Reshaping an antibody interface with a HicA family toxin

The target is a type II toxin-antitoxin system HicA family toxin from the DPANN group.

Target sequence: MSGKKTRDGLDLNRILCVAQEMGVEIRTGGKHPYNLNYKGMRPCPIATSTHAKKMVVPWMAEATGLERTNLYQAIRRGYLN

Starting antibody Fv, numbered sequentially along each chain: VH: EVQLVESGGGLVQPGGSLRLSCAASGFTLSNYNMHWVRQAPGKGLEWVASILPGIDFTSYADSVKGRFTISADTSKNTAYLQMNSLRAEDTAVYYCARGLSVDGYEYLLNPAMAYWGQGTLVTVSS VL: DIQMTQSPSSLSASVGDRVTITCRASQSFFIIVAWYQQKPGKAPKLLIYSADTLQSGVPSRFSGSRSGTDFTLTISSLQPEDFATYYCQQLNSSYTFGQGTKVEIK

A model of the two together, with the target as the first chain:
Amino acid sequence: MSGKKTRDGLDLNRILCVAQEMGVEIRTGGKHPYNLNYKGMRPCPIATSTHAKKMVVPWMAEATGLERTNLYQAIRRGYLN
Amino acid sequence: EVQLVESGGGLVQPGGSLRLSCAASGFTLSNYNMHWVRQAPGKGLEWVASILPGIDFTSYADSVKGRFTISADTSKNTAYLQMNSLRAEDTAVYYCARGLSVDGYEYLLNPAMAYWGQGTLVTVSS
Amino acid sequence: DIQMTQSPSSLSASVGDRVTITCRASQSFFIIVAWYQQKPGKAPKLLIYSADTLQSGVPSRFSGSRSGTDFTLTISSLQPEDFATYYCQQLNSSYTFGQGTKVEIK
Repeated sequence: MSGKKTRDGLDLNRILCVAQEMGVEIRTGGKHPYNLNYKGMRPCPIATSTHAKKMVVPWMAEATGLERTNLYQAIRRGYLN
Repeated sequence: EVQLVESGGGLVQPGGSLRLSCAASGFTLSNYNMHWVRQAPGKGLEWVASILPGIDFTSYADSVKGRFTISADTSKNTAYLQMNSLRAEDTAVYYCARGLSVDGYEYLLNPAMAYWGQGTLVTVSS
Repeated sequence: DIQMTQSPSSLSASVGDRVTITCRASQSFFIIVAWYQQKPGKAPKLLIYSADTLQSGVPSRFSGSRSGTDFTLTISSLQPEDFATYYCQQLNSSYTFGQGTKVEIK
């Protein structure tokens, strides 16, 4: 799964590694490779059709309270720290 | 039925190496968080390493980073902990654990450690 | 790494007592916590995940809560089978455990 990228060019695997570090839930498998889940929030798809900066970063910020700029940099590099 | 069976523990000298295995049944290992947690005799729980094989995620405790490697062989449905440069402080029972599957969803992952093996003892002594 | 400072280290209580165990996280932002019970010679058992969600099959006398960086496990009415050691664990980054709380029946 290395090498697949979002619509705005972010590596899917790196986004998922950051999500794993956050402890949010990841739904995987089947025809729908990945969705992020957390409590009562709408699921966030992680796919090649996803726009990470517009869709994933705001979702992660809502789930965690972390700053969007820090989250965007985290998913670009593949780790939260 | 989810089952985890650790093996590979034993007596080893300081500086030595050992590989632990966690044979999984009742689920497909590549789809789940897997963890190694250790407990020294009479002491508390210490997280060692975690892997989510489907996304190439690995993470290590500072105390083992650079010395231990967690891996998975999906064809054998088995996780491993390769332990190098062993020290007396690594003496512990080593548990393998699997992340939570919420409400029967096979693929909805939560890293909380819902299933545990029986543990395997590693003794590092001269 | 996030440090989890668990208190008390041990306590004695009677059957029927309300027991409260606290973990404090070293950081003030997003932290996800799980709680475990461990009896002598056994592997740990998950009680609470996501700070306040009861694991399936765990009695309702167990509950979890959060206030800022303080996380609390409560046993509303202690039963004889609840004597054990309890651990919190943070699930944000390095999955560190608290040092444990031994609950002894008086």

Every structure and outcome here is computed, and none has been confirmed by experiment.

The first candidate changes heavy-chain leucine 108 to isoleucine in CDR-H3 and light-chain serine 93 to arginine in CDR-L3. The starting design cannot be placed reliably, so their original contacts are unknown. Predicted binding is improved, and this becomes the working design. Ile108 rests against target Glu25 and Arg27, while Arg93 meets target Glu21 and Tyr79 and hydrogen-bonds to the Asn81 backbone. A positive charge near Glu21 plausibly helps, though either substitution could be responsible.

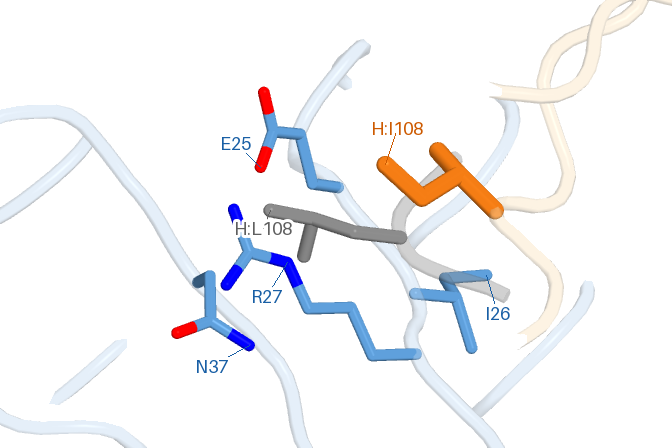
Heavy-chain leucine 108 (gray) to isoleucine (orange), with target Glu25, Ile26, Arg27 and Asn37 in blue. The close-ups each come from a single predicted structure, whose polar contacts are dashed; the text goes by what most predictions agree on, which may be fewer bonds.

Next, heavy-chain isoleucine 55 goes to leucine in CDR-H2 and proline 111 to serine in CDR-H3. Ile55 lies against target Asn13, Leu16 and Cys17, and Pro111 grazes target Gln20. The candidate comes out behind in the prediction. It has no reliable placement, perhaps because this helical patch prefers isoleucine's shape or because proline braces the loop.

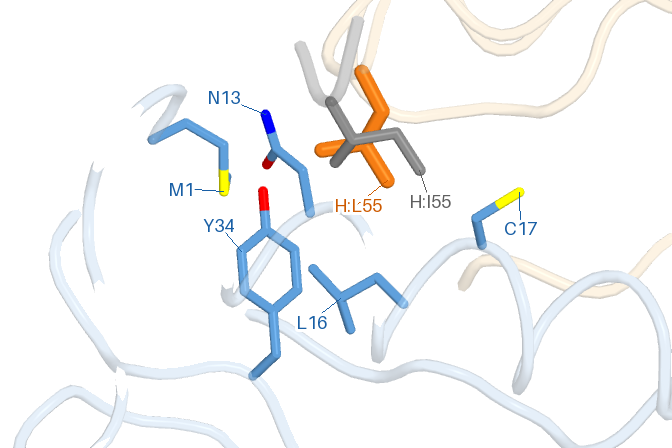
Heavy-chain isoleucine 55 to leucine, beside target Asn13, Leu16 and Cys17.

Heavy-chain phenylalanine 57 to leucine, in CDR-H2, is paired with light-chain arginine 93 to glutamate. Phe57 covers target Cys17, and Arg93 contacts target Glu21, Tyr79 and Asn81. Predicted binding is much weaker, with no dependable pose. Repulsion from Glu21 and loss of the aromatic ring are both plausible causes.

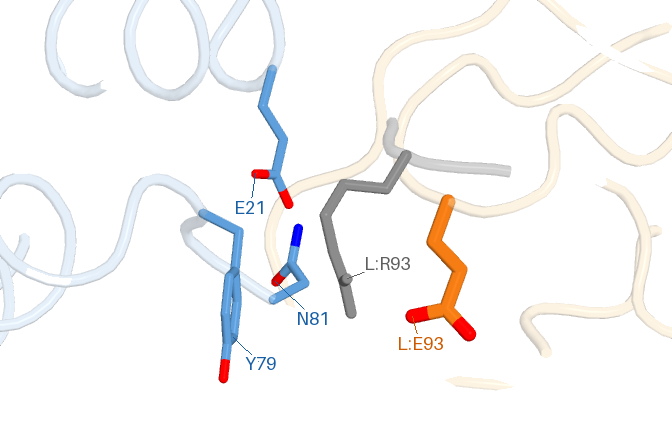
Light-chain arginine 93 to glutamate, overlaid on the earlier pose near target Glu21, Tyr79 and Asn81.

Another candidate takes heavy-chain phenylalanine 57 to serine and light-chain serine 28 to glutamine in CDR-L1. Phe57 touches target Cys17, whereas Ser28 has no consistent partner. Predicted binding is reduced and the placement becomes uncertain, again suggesting that the ring supplies useful packing.

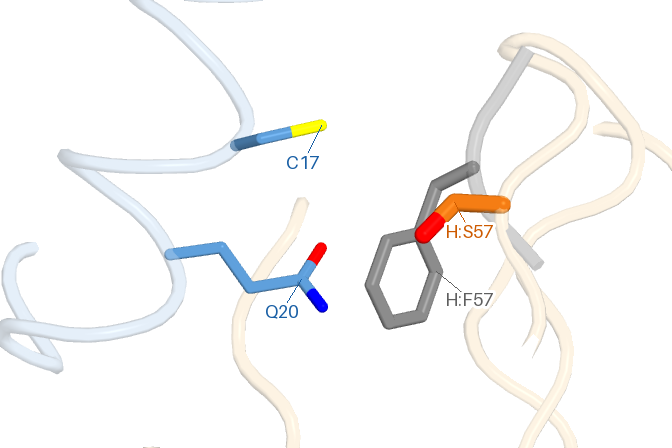
Heavy-chain phenylalanine 57 to serine, with target Cys17 and Gln20.

Heavy-chain glycine 54 to lysine, in CDR-H2, comes with light-chain phenylalanine 29 to tyrosine, in CDR-L1. Gly54 brushes target Met1 and Asn13, and Phe29 leans on target Leu66. Predicted binding is essentially unchanged, so the working design stays. Lys54 reaches target Tyr34, but Tyr29 holds no steady contact and light-chain Arg93 loses its bond to target Asn81. Gains and losses may cancel.

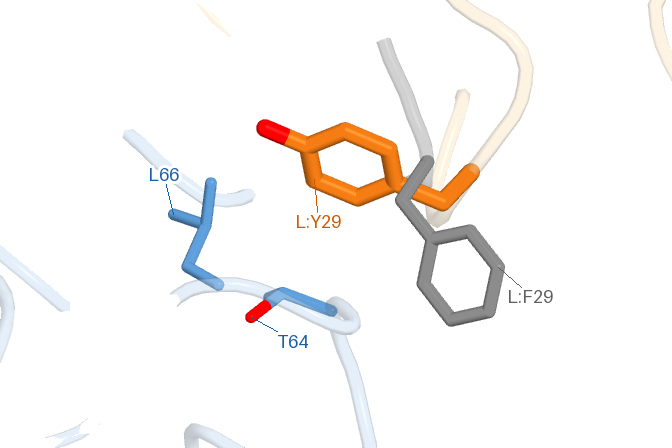
Light-chain phenylalanine 29 to tyrosine near target Thr64 and Leu66, with the old binder overlaid on the new pose.

The next substitutions are heavy-chain asparagine 33 to glutamate, in CDR-H1, and light-chain phenylalanine 29 to lysine. Asn33 hydrogen-bonds to target Gln20, and Phe29 contacts target Leu66. This candidate falls far behind in the prediction and lacks a credible pose. Both substitutions put charge into neutral contacts, which may be costly to bury.

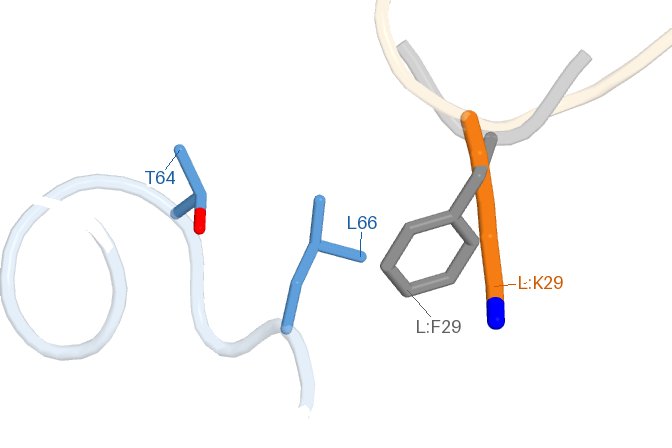
Light-chain phenylalanine 29 to lysine, overlaid on the earlier pose near target Thr64 and Leu66.

Heavy-chain glycine 54 now goes to glutamate, and glutamate 106 in CDR-H3 to threonine. Gly54 skims target Met1 and Asn13, while Glu106 sits against target Gly29. Predicted binding is stronger, and both substitutions are kept. Glu54 packs against target Tyr34 and hydrogen-bonds to it, Thr106 only grazes target Arg27 and Thr28, and light-chain Arg93 loses its bond to target Asn81. A carboxylate suits a tyrosine hydroxyl, although its contribution is not isolated here.

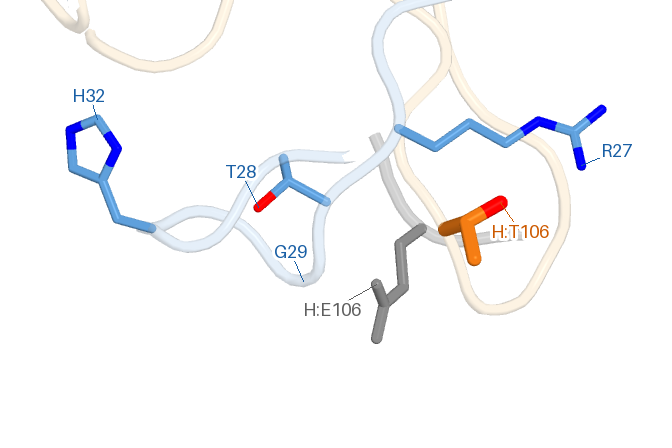
Heavy-chain glutamate 106 to threonine, with target Arg27, Thr28 and Gly29.

One candidate combines heavy-chain glutamate 54 to glycine, tyrosine 107 to asparagine and proline 111 to arginine with light-chain phenylalanine 29 to lysine. Glu54 bonds to target Tyr34, Tyr107 in CDR-H3 pairs backbones with target Thr28, Pro111 meets target Gln20, and Phe29 touches target Leu66, Leu80 and Asn81. Predicted binding is sharply reduced. No trustworthy pose remains, and with so many contacts altered, no single cause can be assigned.

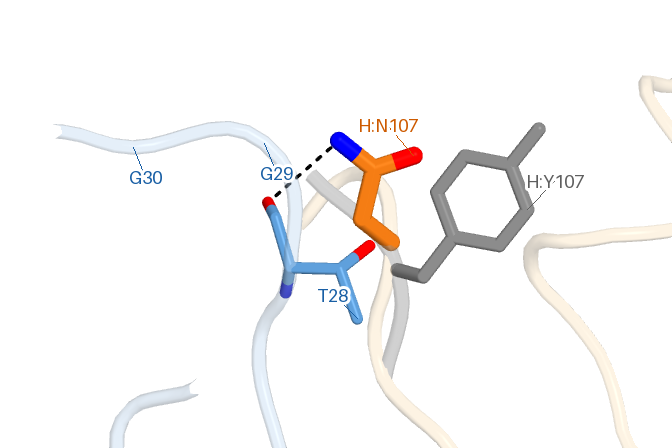
Heavy-chain tyrosine 107 to asparagine, beside target Thr28, Gly29 and Gly30.

Heavy-chain aspartate 56 to leucine (CDR-H2) and isoleucine 108 to serine then join light-chain phenylalanine 29 to threonine and asparagine 92 to serine (CDR-L3). Asp56 hydrogen-bonds to target Asn13, Ile108 touches target Glu25, Phe29 covers target Leu66, Leu80 and Asn81, and Asn92 meets target Glu21 and Asn81. The candidate comes out ahead in the prediction and becomes the working design. Leu56 and Ser108 make only glancing contacts, while Thr29 hydrogen-bonds to target Asn81 and Ser92 rests against it. Heavy-chain Tyr107 now pairs backbones with target Ile26, and heavy-chain Val102 and Leu109 gain packing on target Glu25 and Ala19, respectively. A smaller residue at 108 may let CDR-H3 settle along the target strand.

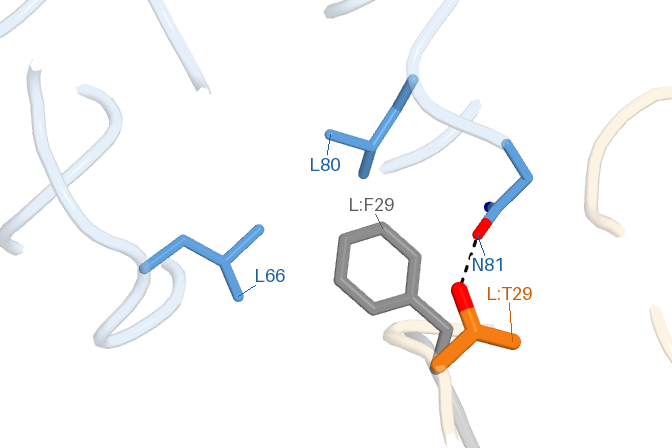
Light-chain phenylalanine 29 to threonine, with target Leu66, Leu80 and Asn81.

Two light-chain reversions follow, threonine 29 to phenylalanine and serine 92 to asparagine, both at residues touching target Asn81. Predicted binding is far weaker. Phe29 lies against Asn81 and Asn92 against target Glu21, but heavy-chain Tyr107 and Leu109 lose their respective contacts with target Ile26 and Ala19. These light-chain positions appear to influence how the heavy chain sits.

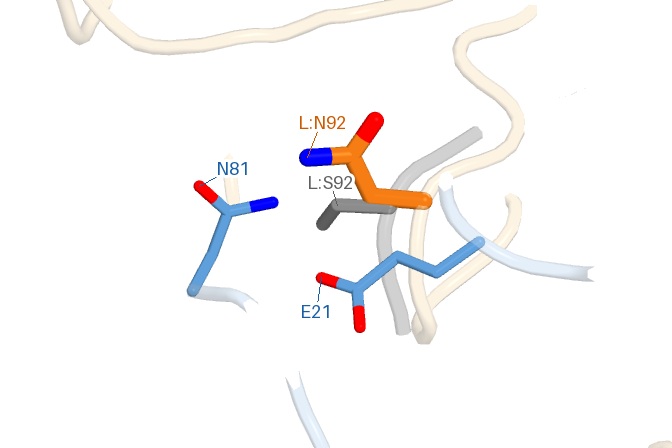
Light-chain serine 92 to asparagine, near target Glu21 and Asn81.

Light-chain threonine 29 to phenylalanine is also tried with heavy-chain leucine 56 to aspartate. Thr29 bonds to target Asn81, and Leu56 brushes target Ser2 and Asn13. Predicted binding is improved, and both reversions are carried forward. The restored residues touch the target only lightly, but heavy-chain Thr106 gains a hydrogen bond to target Thr28, as does light-chain Tyr95 to target Gln20, so the benefit may be indirect. Since Phe29 is tolerated here, Asn92 is the likelier cause of the preceding loss.

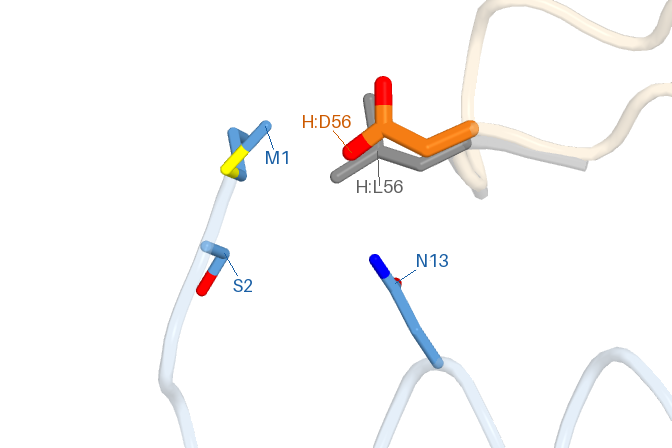
Heavy-chain leucine 56 to aspartate, with target Met1, Ser2 and Asn13.

In CDR-H3, heavy-chain threonine 106 goes to glutamine and serine 108 to asparagine. Thr106 pairs backbones with target Ile26, packs against Arg27 and hydrogen-bonds to Thr28, while Ser108 bonds to target Glu25. The prediction puts this candidate far behind. Asn108 keeps the Glu25 bond, but Gln106 scarcely reaches Thr28 and the pose shifts. New backbone bonds form, yet heavy-chain Gly104 and Tyr105 lose strand contacts. The longer side chains probably disturb the loop's alignment.

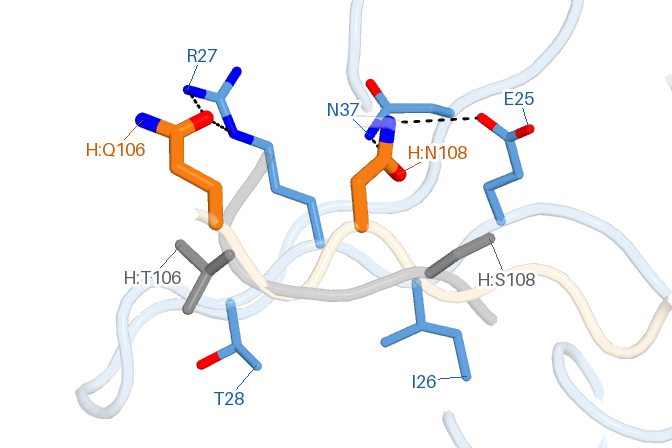
Heavy-chain threonine 106 to glutamine and serine 108 to asparagine along target Glu25 to Thr28, with the old binder overlaid on the new pose.

Heavy-chain valine 102 to aspartate accompanies tyrosine 107 to glycine in the same loop. Val102 rests on target Glu25, and Tyr107 both packs and pairs backbones with target Ile26. Predicted binding is greatly reduced, leaving no reliable pose. Aspartate may repel Glu25, while glycine removes the ring and may loosen the loop.

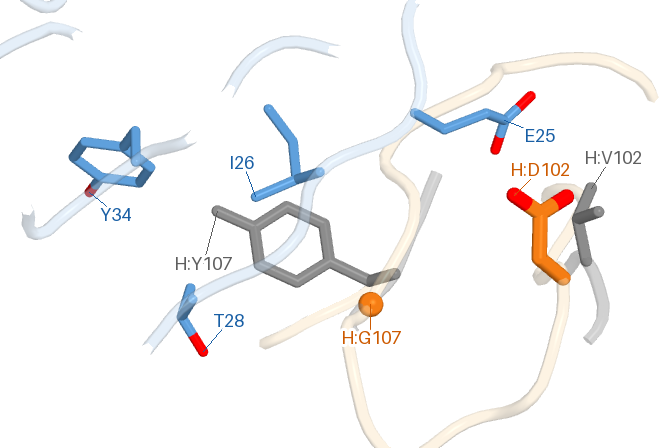
Heavy-chain valine 102 to aspartate and tyrosine 107 to glycine, overlaid on the earlier pose near target Glu25, Ile26, Thr28 and Tyr34.

Another pairing is heavy-chain threonine 106 to serine and leucine 109 to serine. Thr106 engages target Ile26 through Thr28, and Leu109 nestles among target Ala19, Gln20, Val24 and Ile26, pairing backbones with Val24. Predicted binding is much weaker. Ser106 has no stable contact, Ser109 retains only Ile26, and heavy-chain Phe57, Gly104 and Tyr105 also lose contacts. Serine probably underfills the largely nonpolar site at 109, and threonine's methyl group may matter too.

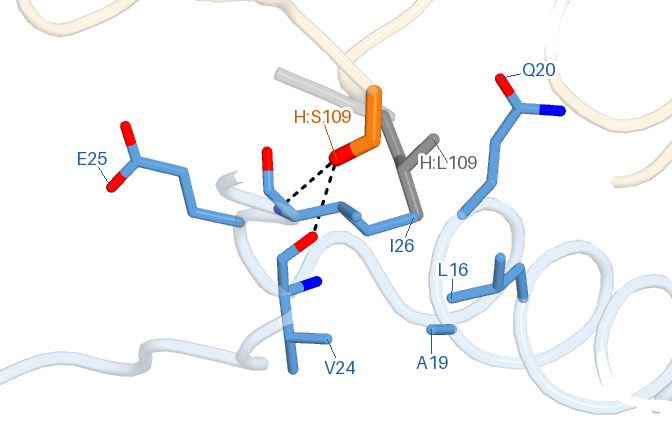
Heavy-chain leucine 109 to serine, among target Ala19, Gln20, Val24 and Ile26.

Heavy-chain isoleucine 55 to valine is combined with glycine 104 to alanine in CDR-H3. Ile55 covers target Asn13, Leu16 and Cys17, and the Gly104 backbone bonds to target Arg27. The candidate comes out far behind in the prediction and cannot be placed with confidence. Valine may leave a gap against the helix, or alanine may resist a backbone shape that glycine allows.

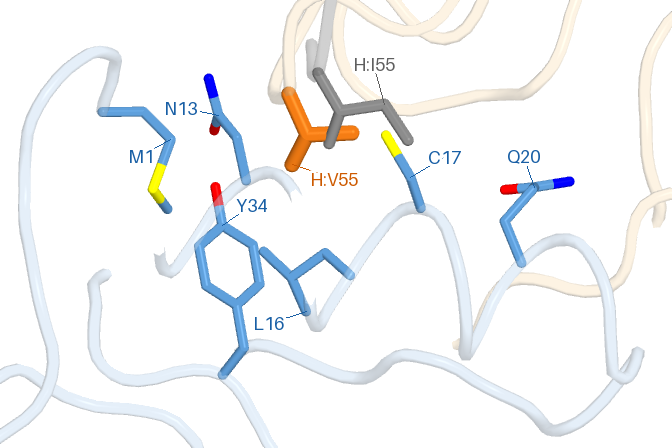
Heavy-chain isoleucine 55 to valine, beside target Asn13, Leu16 and Cys17.

The best design overall is the working design that restored heavy-chain Asp56 and light-chain Phe29. It differs from the start by heavy-chain Glu54, Thr106 and Ser108 and light-chain Ser92 and Arg93. Its predicted binding is far stronger, and its interface is modelled with confidence.

Final sequence: VH: EVQLVESGGGLVQPGGSLRLSCAASGFTLSNYNMHWVRQAPGKGLEWVASILPEIDFTSYADSVKGRFTISADTSKNTAYLQMNSLRAEDTAVYYCARGLSVDGYTYSLNPAMAYWGQGTLVTVSS VL: DIQMTQSPSSLSASVGDRVTITCRASQSFFIIVAWYQQKPGKAPKLLIYSADTLQSGVPSRFSGSRSGTDFTLTISSLQPEDFATYYCQQLSRSYTFGQGTKVEIK

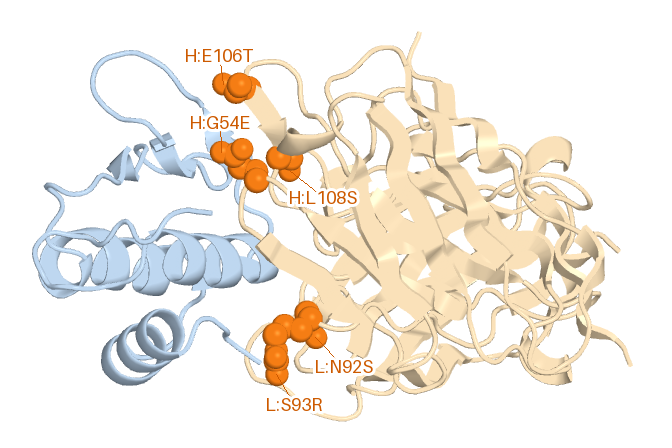
The final complex, with the target pale blue, the binder pale orange and side chains that differ from the start as orange spheres.

The predictions favor a CDR-H3 that runs along target Val24 to Thr28, pairing backbones through heavy-chain residues 106, 107 and 109. Within that loop they favor small hydroxyl side chains, Thr106 and Ser108, to bond with target Thr28 and Glu25, together with hydrophobic Leu109, flexible Gly104, and packing from Val102, Tyr105 and Tyr107. Heavy-chain Ile55 and Phe57 supply nonpolar bulk against the target helix around Cys17, and heavy-chain Glu54 offers target Tyr34 a hydrogen bond.

On the light chain, the favored arrangement has aromatic Phe30 over target Met22, Thr64, Leu66 and Leu80, small Ser92 beside target Asn81, positive Arg93 near target Glu21 and Tyr79, and Tyr95 bonded to target Gln20. The predictions disfavor acidic residues facing target Glu21 or Glu25, lysine at light-chain 29, smaller side chains at the hydrophobic contacts of heavy-chain 55, 57 and 109, and longer ones at heavy-chain 106 and 108. Because the substitutions come in groups, each single-position preference remains an inference.